Antibody variants against a helical surface of COA8

The antibody Fv described here covers a helical surface of human cytochrome c oxidase assembly factor 8 (COA8). Two stretches of the target form the site, both rich in charged side chains, with hydrophobic residues scattered among them. All structures and effects on binding below are inferred by computation, and none has been measured.

Target sequence: APERGAERRDTAPSGVSRFCPPRKSCHDWIGPPDKYSNLRPVHFYIPENESPLEQKLRKLRQETQEWNQQFWANQNLTFSKEKEEFIHSRLKTKGLGLRTESGQKATLNAEEMADFYKEFLSKNFQKHMYYNRDWYKRNFAITFFMGKVALERIWNKLKQKQKKRSN

Starting Fv: VH: EVQLVESGGGLVQPGRSLRLSCAASGFTFEDYAMNWVRQAPGKGLEWVSGISWNSGDISYADSVQGRFTISRDNGKNSLYLQMNSLRAEDTALYFCAKDSRMELGSGHFDVWGQGTMVTVSS VL: QSELTQPRSVSGSPGQSVTISCTGSSSNIGSIHDVHWYQQHPGKAPKLLISGNSERPSGVPDRFSGSKSGNTASLTISGLQAEDEADYYCQSYDWSLEGWVFGTGTDVTVL

A model of the two together, with the target as the first chain:
Amino acid sequence: APERGAERRDTAPSGVSRFCPPRKSCHDWIGPPDKYSNLRPVHFYIPENESPLEQKLRKLRQETQEWNQQFWANQNLTFSKEKEEFIHSRLKTKGLGLRTESGQKATLNAEEMADFYKEFLSKNFQKHMYYNRDWYKRNFAITFFMGKVALERIWNKLKQKQKKRSN
Amino acid sequence: EVQLVESGGGLVQPGRSLRLSCAASGFTFEDYAMNWVRQAPGKGLEWVSGISWNSGDISYADSVQGRFTISRDNGKNSLYLQMNSLRAEDTALYFCAKDSRMELGSGHFDVWGQGTMVTVSS
Amino acid sequence: QSELTQPRSVSGSPGQSVTISCTGSSSNIGSIHDVHWYQQHPGKAPKLLISGNSERPSGVPDRFSGSKSGNTASLTISGLQAEDEADYYCQSYDWSLEGWVFGTGTDVTVL
């Protein structure tokens, strides 16, 4: 039988590298942080009797999750690569090697690294503005459909109560 | 069978207007973004415009911004392109393309129509 | 409109491998946006060949492979066959243009 977390949106513990949600869970799952994006994926439950409205909501959420994970995985990778390139370039300008005499990676001081952080933020500002706008558009659509699904579920409960009372 | 069929192309004089249609069948049209792509004779592919599943997001290539209007009617499974102030450089075969995703920018074009020819000549 | 840069043509004998490059910028290929590849035979509509940088749709032979690194994507055709003679286009989304961009196209000739 699946673990207790299979029945609700449970969050896997951080650092669990081999977490595998149950194959047939009755609930959405929240997995461990993705290695590259550092976001926790949601593994969506697909019931056999999923309404067309519920299916559209699930598709919107799945697509938004994939888009968001892709954005942050790329930004984290770009940050790491450009940071190393910046350090390498500044060490070369100073006539220094990539390693200290002790064999440890050479670094730059905090004042020198501030130049990198400023440059990185400035270079990526417009991209993040477009990301934020798209994030709001996507989450607005999701919220709208969550409301429609909630109303559909309430209506179905009322119909079921009416049938019980008339029996 | 998934199909996209374009129509409405023809010969028009510069400065005139033309409206293209794309009829979709074989898939749930309202679940996908849709795009127009054109190809001038002997030239490469050029993306023209895209529209999200619910028309909530619309984007245009700079070359057509302000002149072309994309729209869709999910009740009729149809995509449209209103082309105003046509120029000679708008002469091309216009394709309708289905996006694999609901929203713009994260998918790919998995189904294409055969295109409708638009010729803008004095 | 921006274009992704591809070689105008490449050629190879049957059974050889050819590679088509596709070079963009940090606002498209060099960002989060996957590269997709389309094949177009003369007089025909384009057909999806590779999506998501390297994924083959059903029905596409495994001799087609794709990859992406930095601002550059590559399509490789291993074991070139006569039916592979066509035009090939790469595609990526560009966040700064808020639109799709296609490559300039590559004419593949089988000798």

HC and LC mark the binder's heavy and light chains, each numbered sequentially rather than by an antibody scheme. The site runs from target K56 to N74 and from target Q126 to F145. CDR-H1 and CDR-L1 meet the first stretch, CDR-L3 meets the second, and CDR-H2 and CDR-H3 reach both. Each mutant is made from and compared with the baseline, the best design so far.

1. HC E to Q at position 30 ranks slightly lower, and the starting design remains the baseline. HC E30, in CDR-H1, forms a salt bridge with target K56, whereas the glutamine only grazes that lysine. The side chains are similar in size, so the small penalty probably reflects the missing charge.

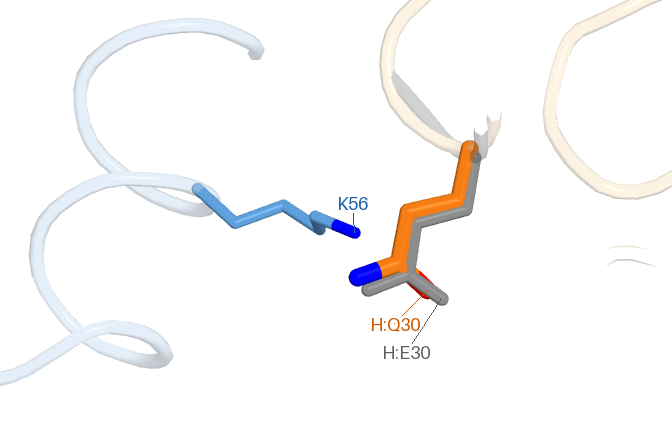
HC E to Q at position 30 beside target K56, with the old side chain gray, the new one orange and the target blue. The close-ups each come from a single predicted structure, whose polar contacts are dashed; the text follows the consensus of the predictions, so the two can differ.

2. With HC M to W at position 102, the Fv is far less likely to bind, by the model, and the mutation is dropped. HC M102, in CDR-H3, lies against target K59, L60 and E63 and makes a backbone hydrogen bond to E63. The mutant cannot be placed reliably on the target, so its contacts are unknown. A rigid indole may be too large for the space that flexible methionine occupies.

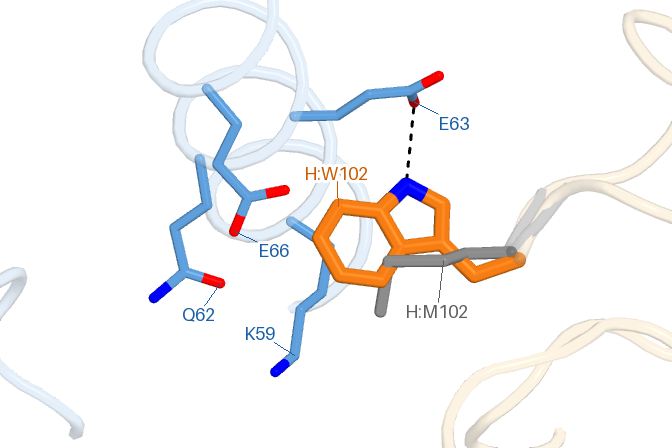
HC M to W at position 102, with the old binder overlaid on the new pose and target K59, Q62, E63 and E66 drawn.

3. HC M to Y at position 102 also ranks far worse, so methionine stays. Again there is no trustworthy pose to compare with the old contacts. Target L60 and the aliphatic stems of K59 and E63 offer a locally nonpolar surface, which may accommodate either the ring or its hydroxyl poorly.

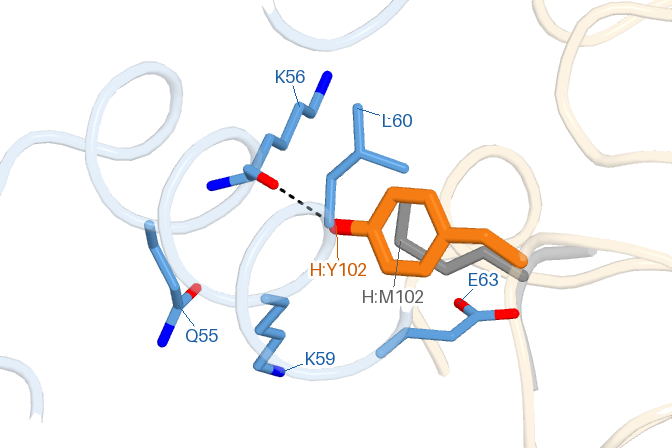
HC M to Y at position 102, shown with target Q55, K56, K59, L60 and E63.

4. HC M to F at position 102 gives a better predicted binder and becomes the baseline. Phenylalanine keeps the contacts with target K59, L60 and E63, including the backbone hydrogen bond, and also reaches K56. The gain comes despite the loss of a salt bridge between HC D31 and target K59. A plain ring seems to fill this space well, which points to the hydroxyl as tyrosine's problem and to size or shape as tryptophan's.

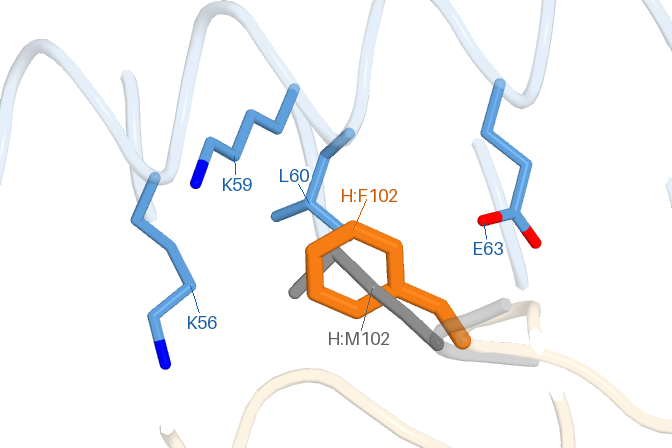
HC M to F at position 102 among target K56, K59, L60 and E63.

5. The mutant with HC G to Y at position 56 ranks about the same and is not kept. At this CDR-H2 position, glycine and tyrosine alike only brush target K137, so the added ring finds little to engage. Elsewhere, HC F102 loses its contact with target K56, at no evident cost.

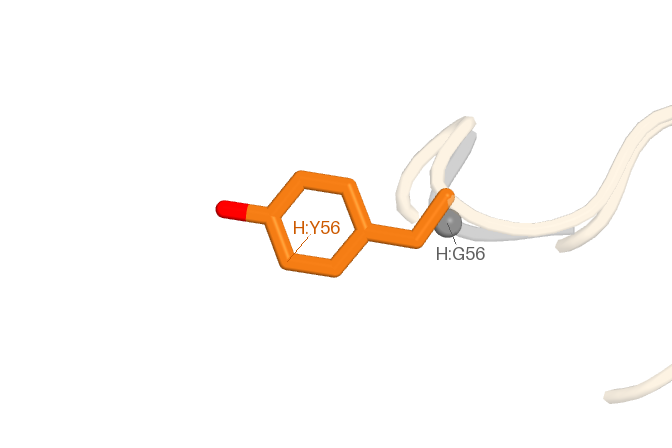
HC G to Y at position 56, with no target residue near enough to be drawn.

6. LC W to R at position 95 makes a far poorer predicted binder, and the baseline stands. LC W95, in CDR-L3, rests against target Q126, K127 and Y130. The arginine mutant's placement is too uncertain to read contacts from. Plausibly it suffers both from losing a broad aromatic face and from bringing a positive charge toward target K127.

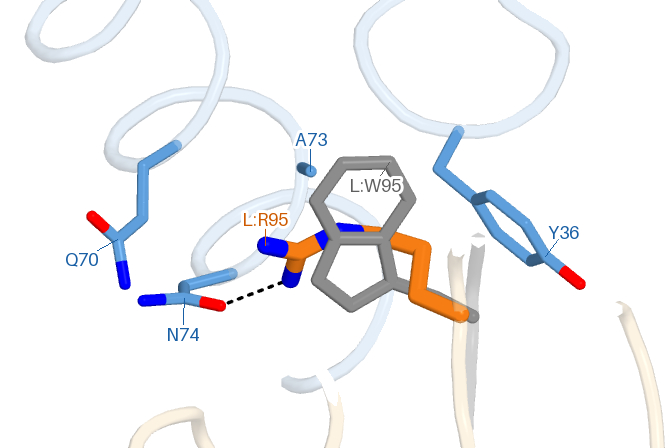
LC W to R at position 95, with the old binder overlaid on the new pose and target Y36, Q70, A73 and N74 drawn.

7. Changing HC F to Q at position 102 ranks far lower, so phenylalanine is retained. The ring sits against target K56, K59, L60 and E63, while the glutamine mutant has no dependable pose. Because glutamine is close in length to the tolerated methionine, its polarity is the likelier cause.

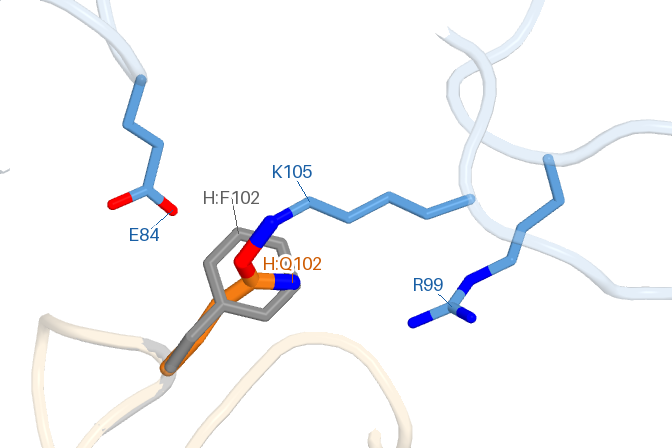
HC F to Q at position 102, with the old binder overlaid on the new pose and target E84, R99 and K105 drawn.

8. HC E to I at position 103 leaves the Fv much less likely to bind, by the model, and is discarded. HC E103, in CDR-H3, makes a backbone hydrogen bond to target E63 and leans against target R138. No reliable complex emerges with isoleucine. Its branch at the beta carbon might disturb the loop's backbone, though there are no contacts to confirm this.

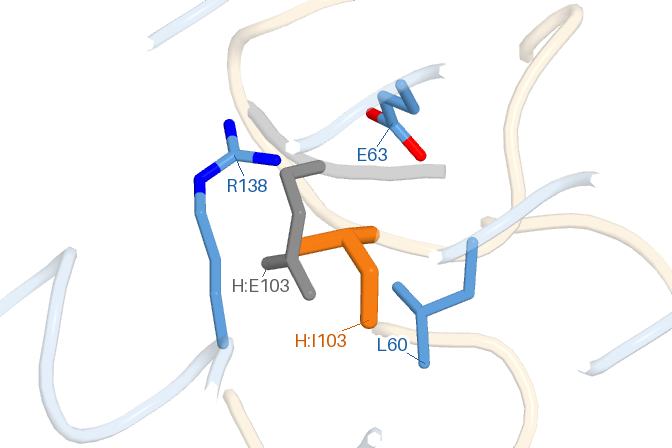
HC E to I at position 103, shown with target L60, E63 and R138.

9. HC E to F at position 103 ranks higher and is carried forward. The backbone hydrogen bond to target E63 and the contact with R138 both persist. Nearby, HC S106 gains a hydrogen bond to target R138, while HC W53 loses contact with target L60. Removing a negative charge near target E63 may help, and a ring can lie favorably against arginine. Neutrality alone cannot be enough, given isoleucine, so shape probably matters too.

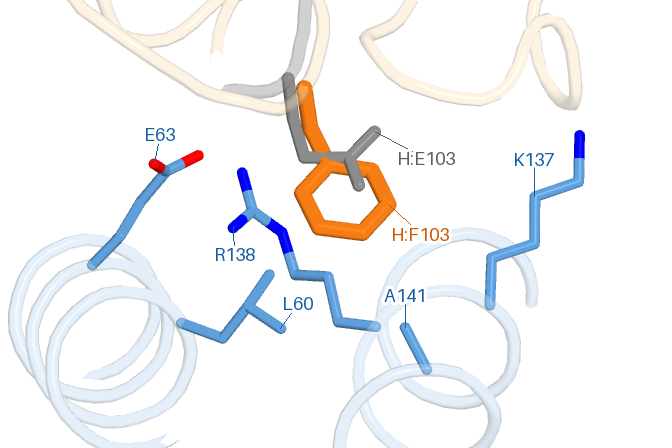
HC E to F at position 103 among target L60, E63, K137, R138 and A141.

10. With HC W to Q at position 53, the design ranks far worse, and tryptophan stays. HC W53, in CDR-H2, presses against target F145, whereas glutamine scarcely reaches F145 or L60. The salt bridge from HC D31 to target K56 also goes, as does the packing of LC I32 against target Q70. HC E30 and F103 gain contacts with target K56 and A141 respectively, and HC D57 no longer sits near the like-charged target D134. These gains apparently cannot offset the losses, of which the aromatic pairing is the most direct.

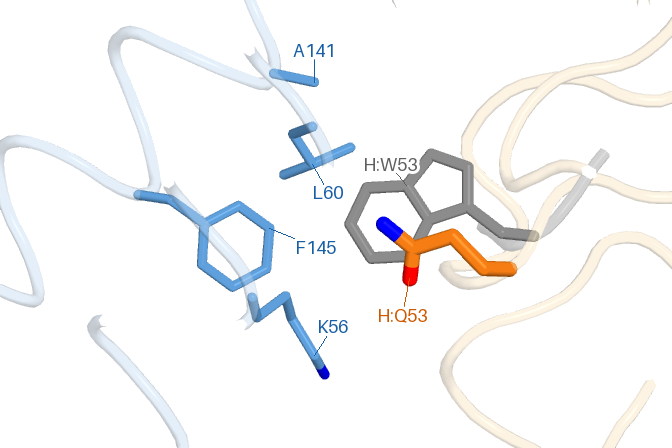
HC W to Q at position 53, shown with target K56, L60, A141 and F145.

11. HC F to N at position 103 is about as likely to bind, by the model, and the baseline keeps phenylalanine. Asparagine preserves the backbone hydrogen bond to target E63 and the contact with R138, and adds a further hydrogen bond to E63. HC W53 gains contact with target K56 and L60, and HC G56 gains a backbone hydrogen bond to target K137. Against that, hydrogen bonds are lost from HC S106 to target R138 and from LC I32 and D34 to target Q70. A ring thus seems unnecessary here. What asparagine and phenylalanine share is a neutral side chain with no beta branch.

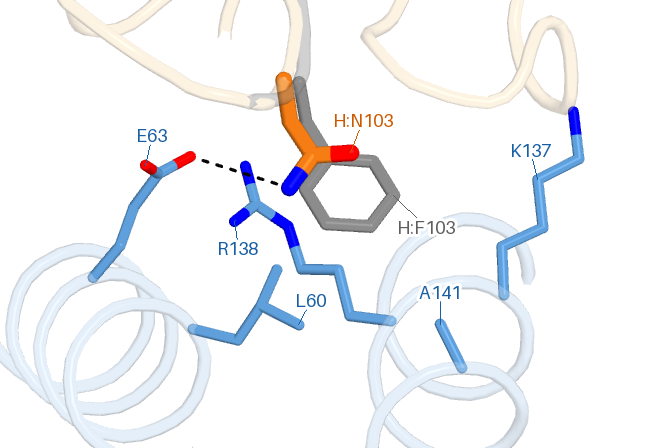
HC F to N at position 103 among target L60, E63, K137, R138 and A141.

12. LC I to N at position 32 leaves the ranking essentially unchanged and is not adopted. LC I32, in CDR-L1, touches target Q70, F71 and N74 and makes a backbone hydrogen bond to Q70. Asparagine keeps that bond and the N74 contact, and trades the other packing for a hydrogen bond to target D10. Changes elsewhere are mixed: HC S106, for example, exchanges its hydrogen bond to target R138 for a backbone one to target R8, while HC R101 comes near the like charge of R8. Isoleucine's hydrophobic contacts appear replaceable.

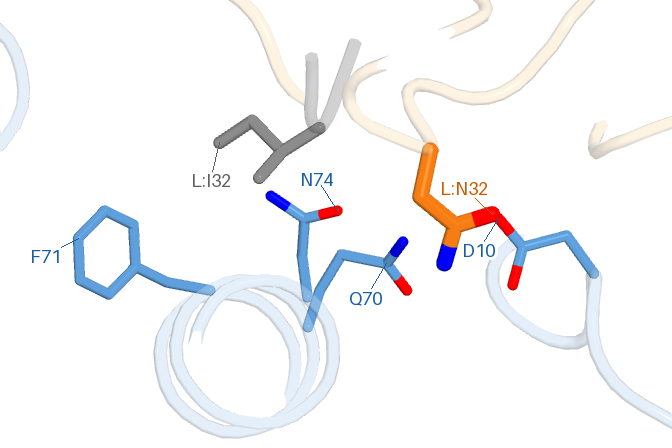
LC I to N at position 32, shown with target D10, Q70, F71 and N74.

13. LC I to G at position 32 ranks better and becomes the baseline. The side-chain packing against target Q70, F71 and N74 disappears, but the backbone now hydrogen bonds to N74 as well as Q70. Glycine's small size and flexibility probably let the loop settle against these amides in a way that neither isoleucine nor asparagine allows.

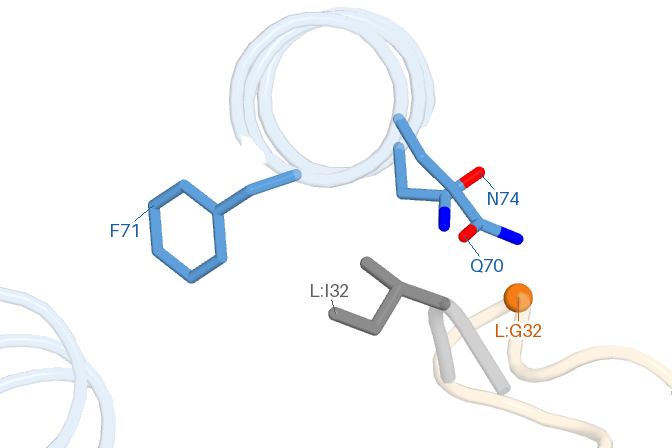
LC I to G at position 32 beside target Q70, F71 and N74.

14. LC W to Q at position 95 yields a poorer predicted binder, so tryptophan is kept. Glutamine still meets target K127 and Y130 but loses Q126, and LC G32 loses its backbone hydrogen bonds to target Q70 and N74. CDR-H1 gains contacts, including a salt bridge from HC D31 and a hydrogen bond from HC Y32 to target K59, without making up the difference. The indole may help seat the light chain beyond its own immediate contacts.

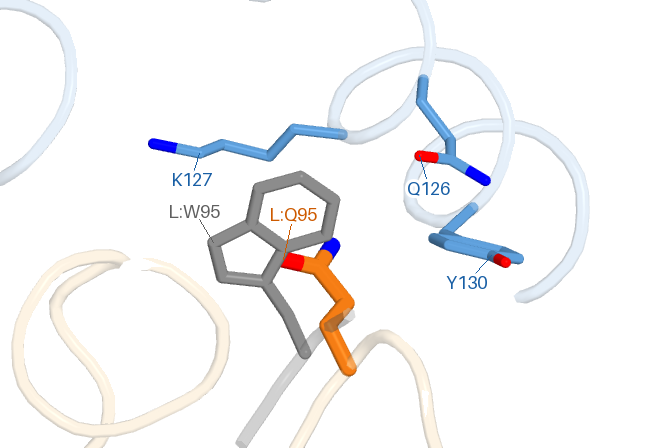
LC W to Q at position 95 beside target Q126, K127 and Y130.

The best design overall is mutant 13, which combines HC M to F at position 102, HC E to F at position 103 and LC I to G at position 32. It ranks far better than the start, and its interface is predicted with confidence.

Final Fv: VH: EVQLVESGGGLVQPGRSLRLSCAASGFTFEDYAMNWVRQAPGKGLEWVSGISWNSGDISYADSVQGRFTISRDNGKNSLYLQMNSLRAEDTALYFCAKDSRFFLGSGHFDVWGQGTMVTVSS VL: QSELTQPRSVSGSPGQSVTISCTGSSSNIGSGHDVHWYQQHPGKAPKLLISGNSERPSGVPDRFSGSKSGNTASLTISGLQAEDEADYYCQSYDWSLEGWVFGTGTDVTVL

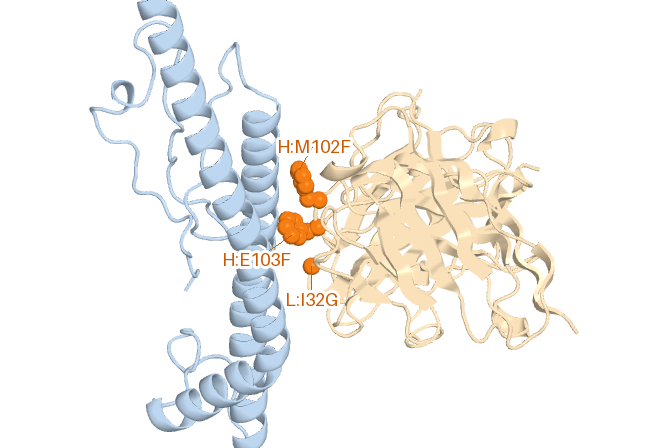
The whole final complex, with the target pale blue, the binder pale orange and the side chains that differ from the start as orange spheres.

Although this surface is highly charged, the predictions favor a binder anchored by aromatic side chains: HC F102 against target K56, K59, L60 and E63, HC W53 against target L60 and F145, and LC W95 against target Q126, K127 and Y130. At HC 103 they favor phenylalanine or asparagine, neutral residues that preserve the backbone hydrogen bond to target E63. At LC 32 they favor glycine, whose backbone engages target Q70 and N74.

Salt bridges surround these positions, from HC E30 and D31 to target K56, HC D57 to target K137, HC R101 to target E66 and LC E98 to target R133. Only that of HC E30 is tested directly, and its predicted contribution is small. Added bulk at HC 56 brings no evident benefit. The substitutions to avoid, by the model, are tryptophan, tyrosine or glutamine at HC 102, isoleucine at HC 103, glutamine at HC 53, and glutamine or especially arginine at LC 95.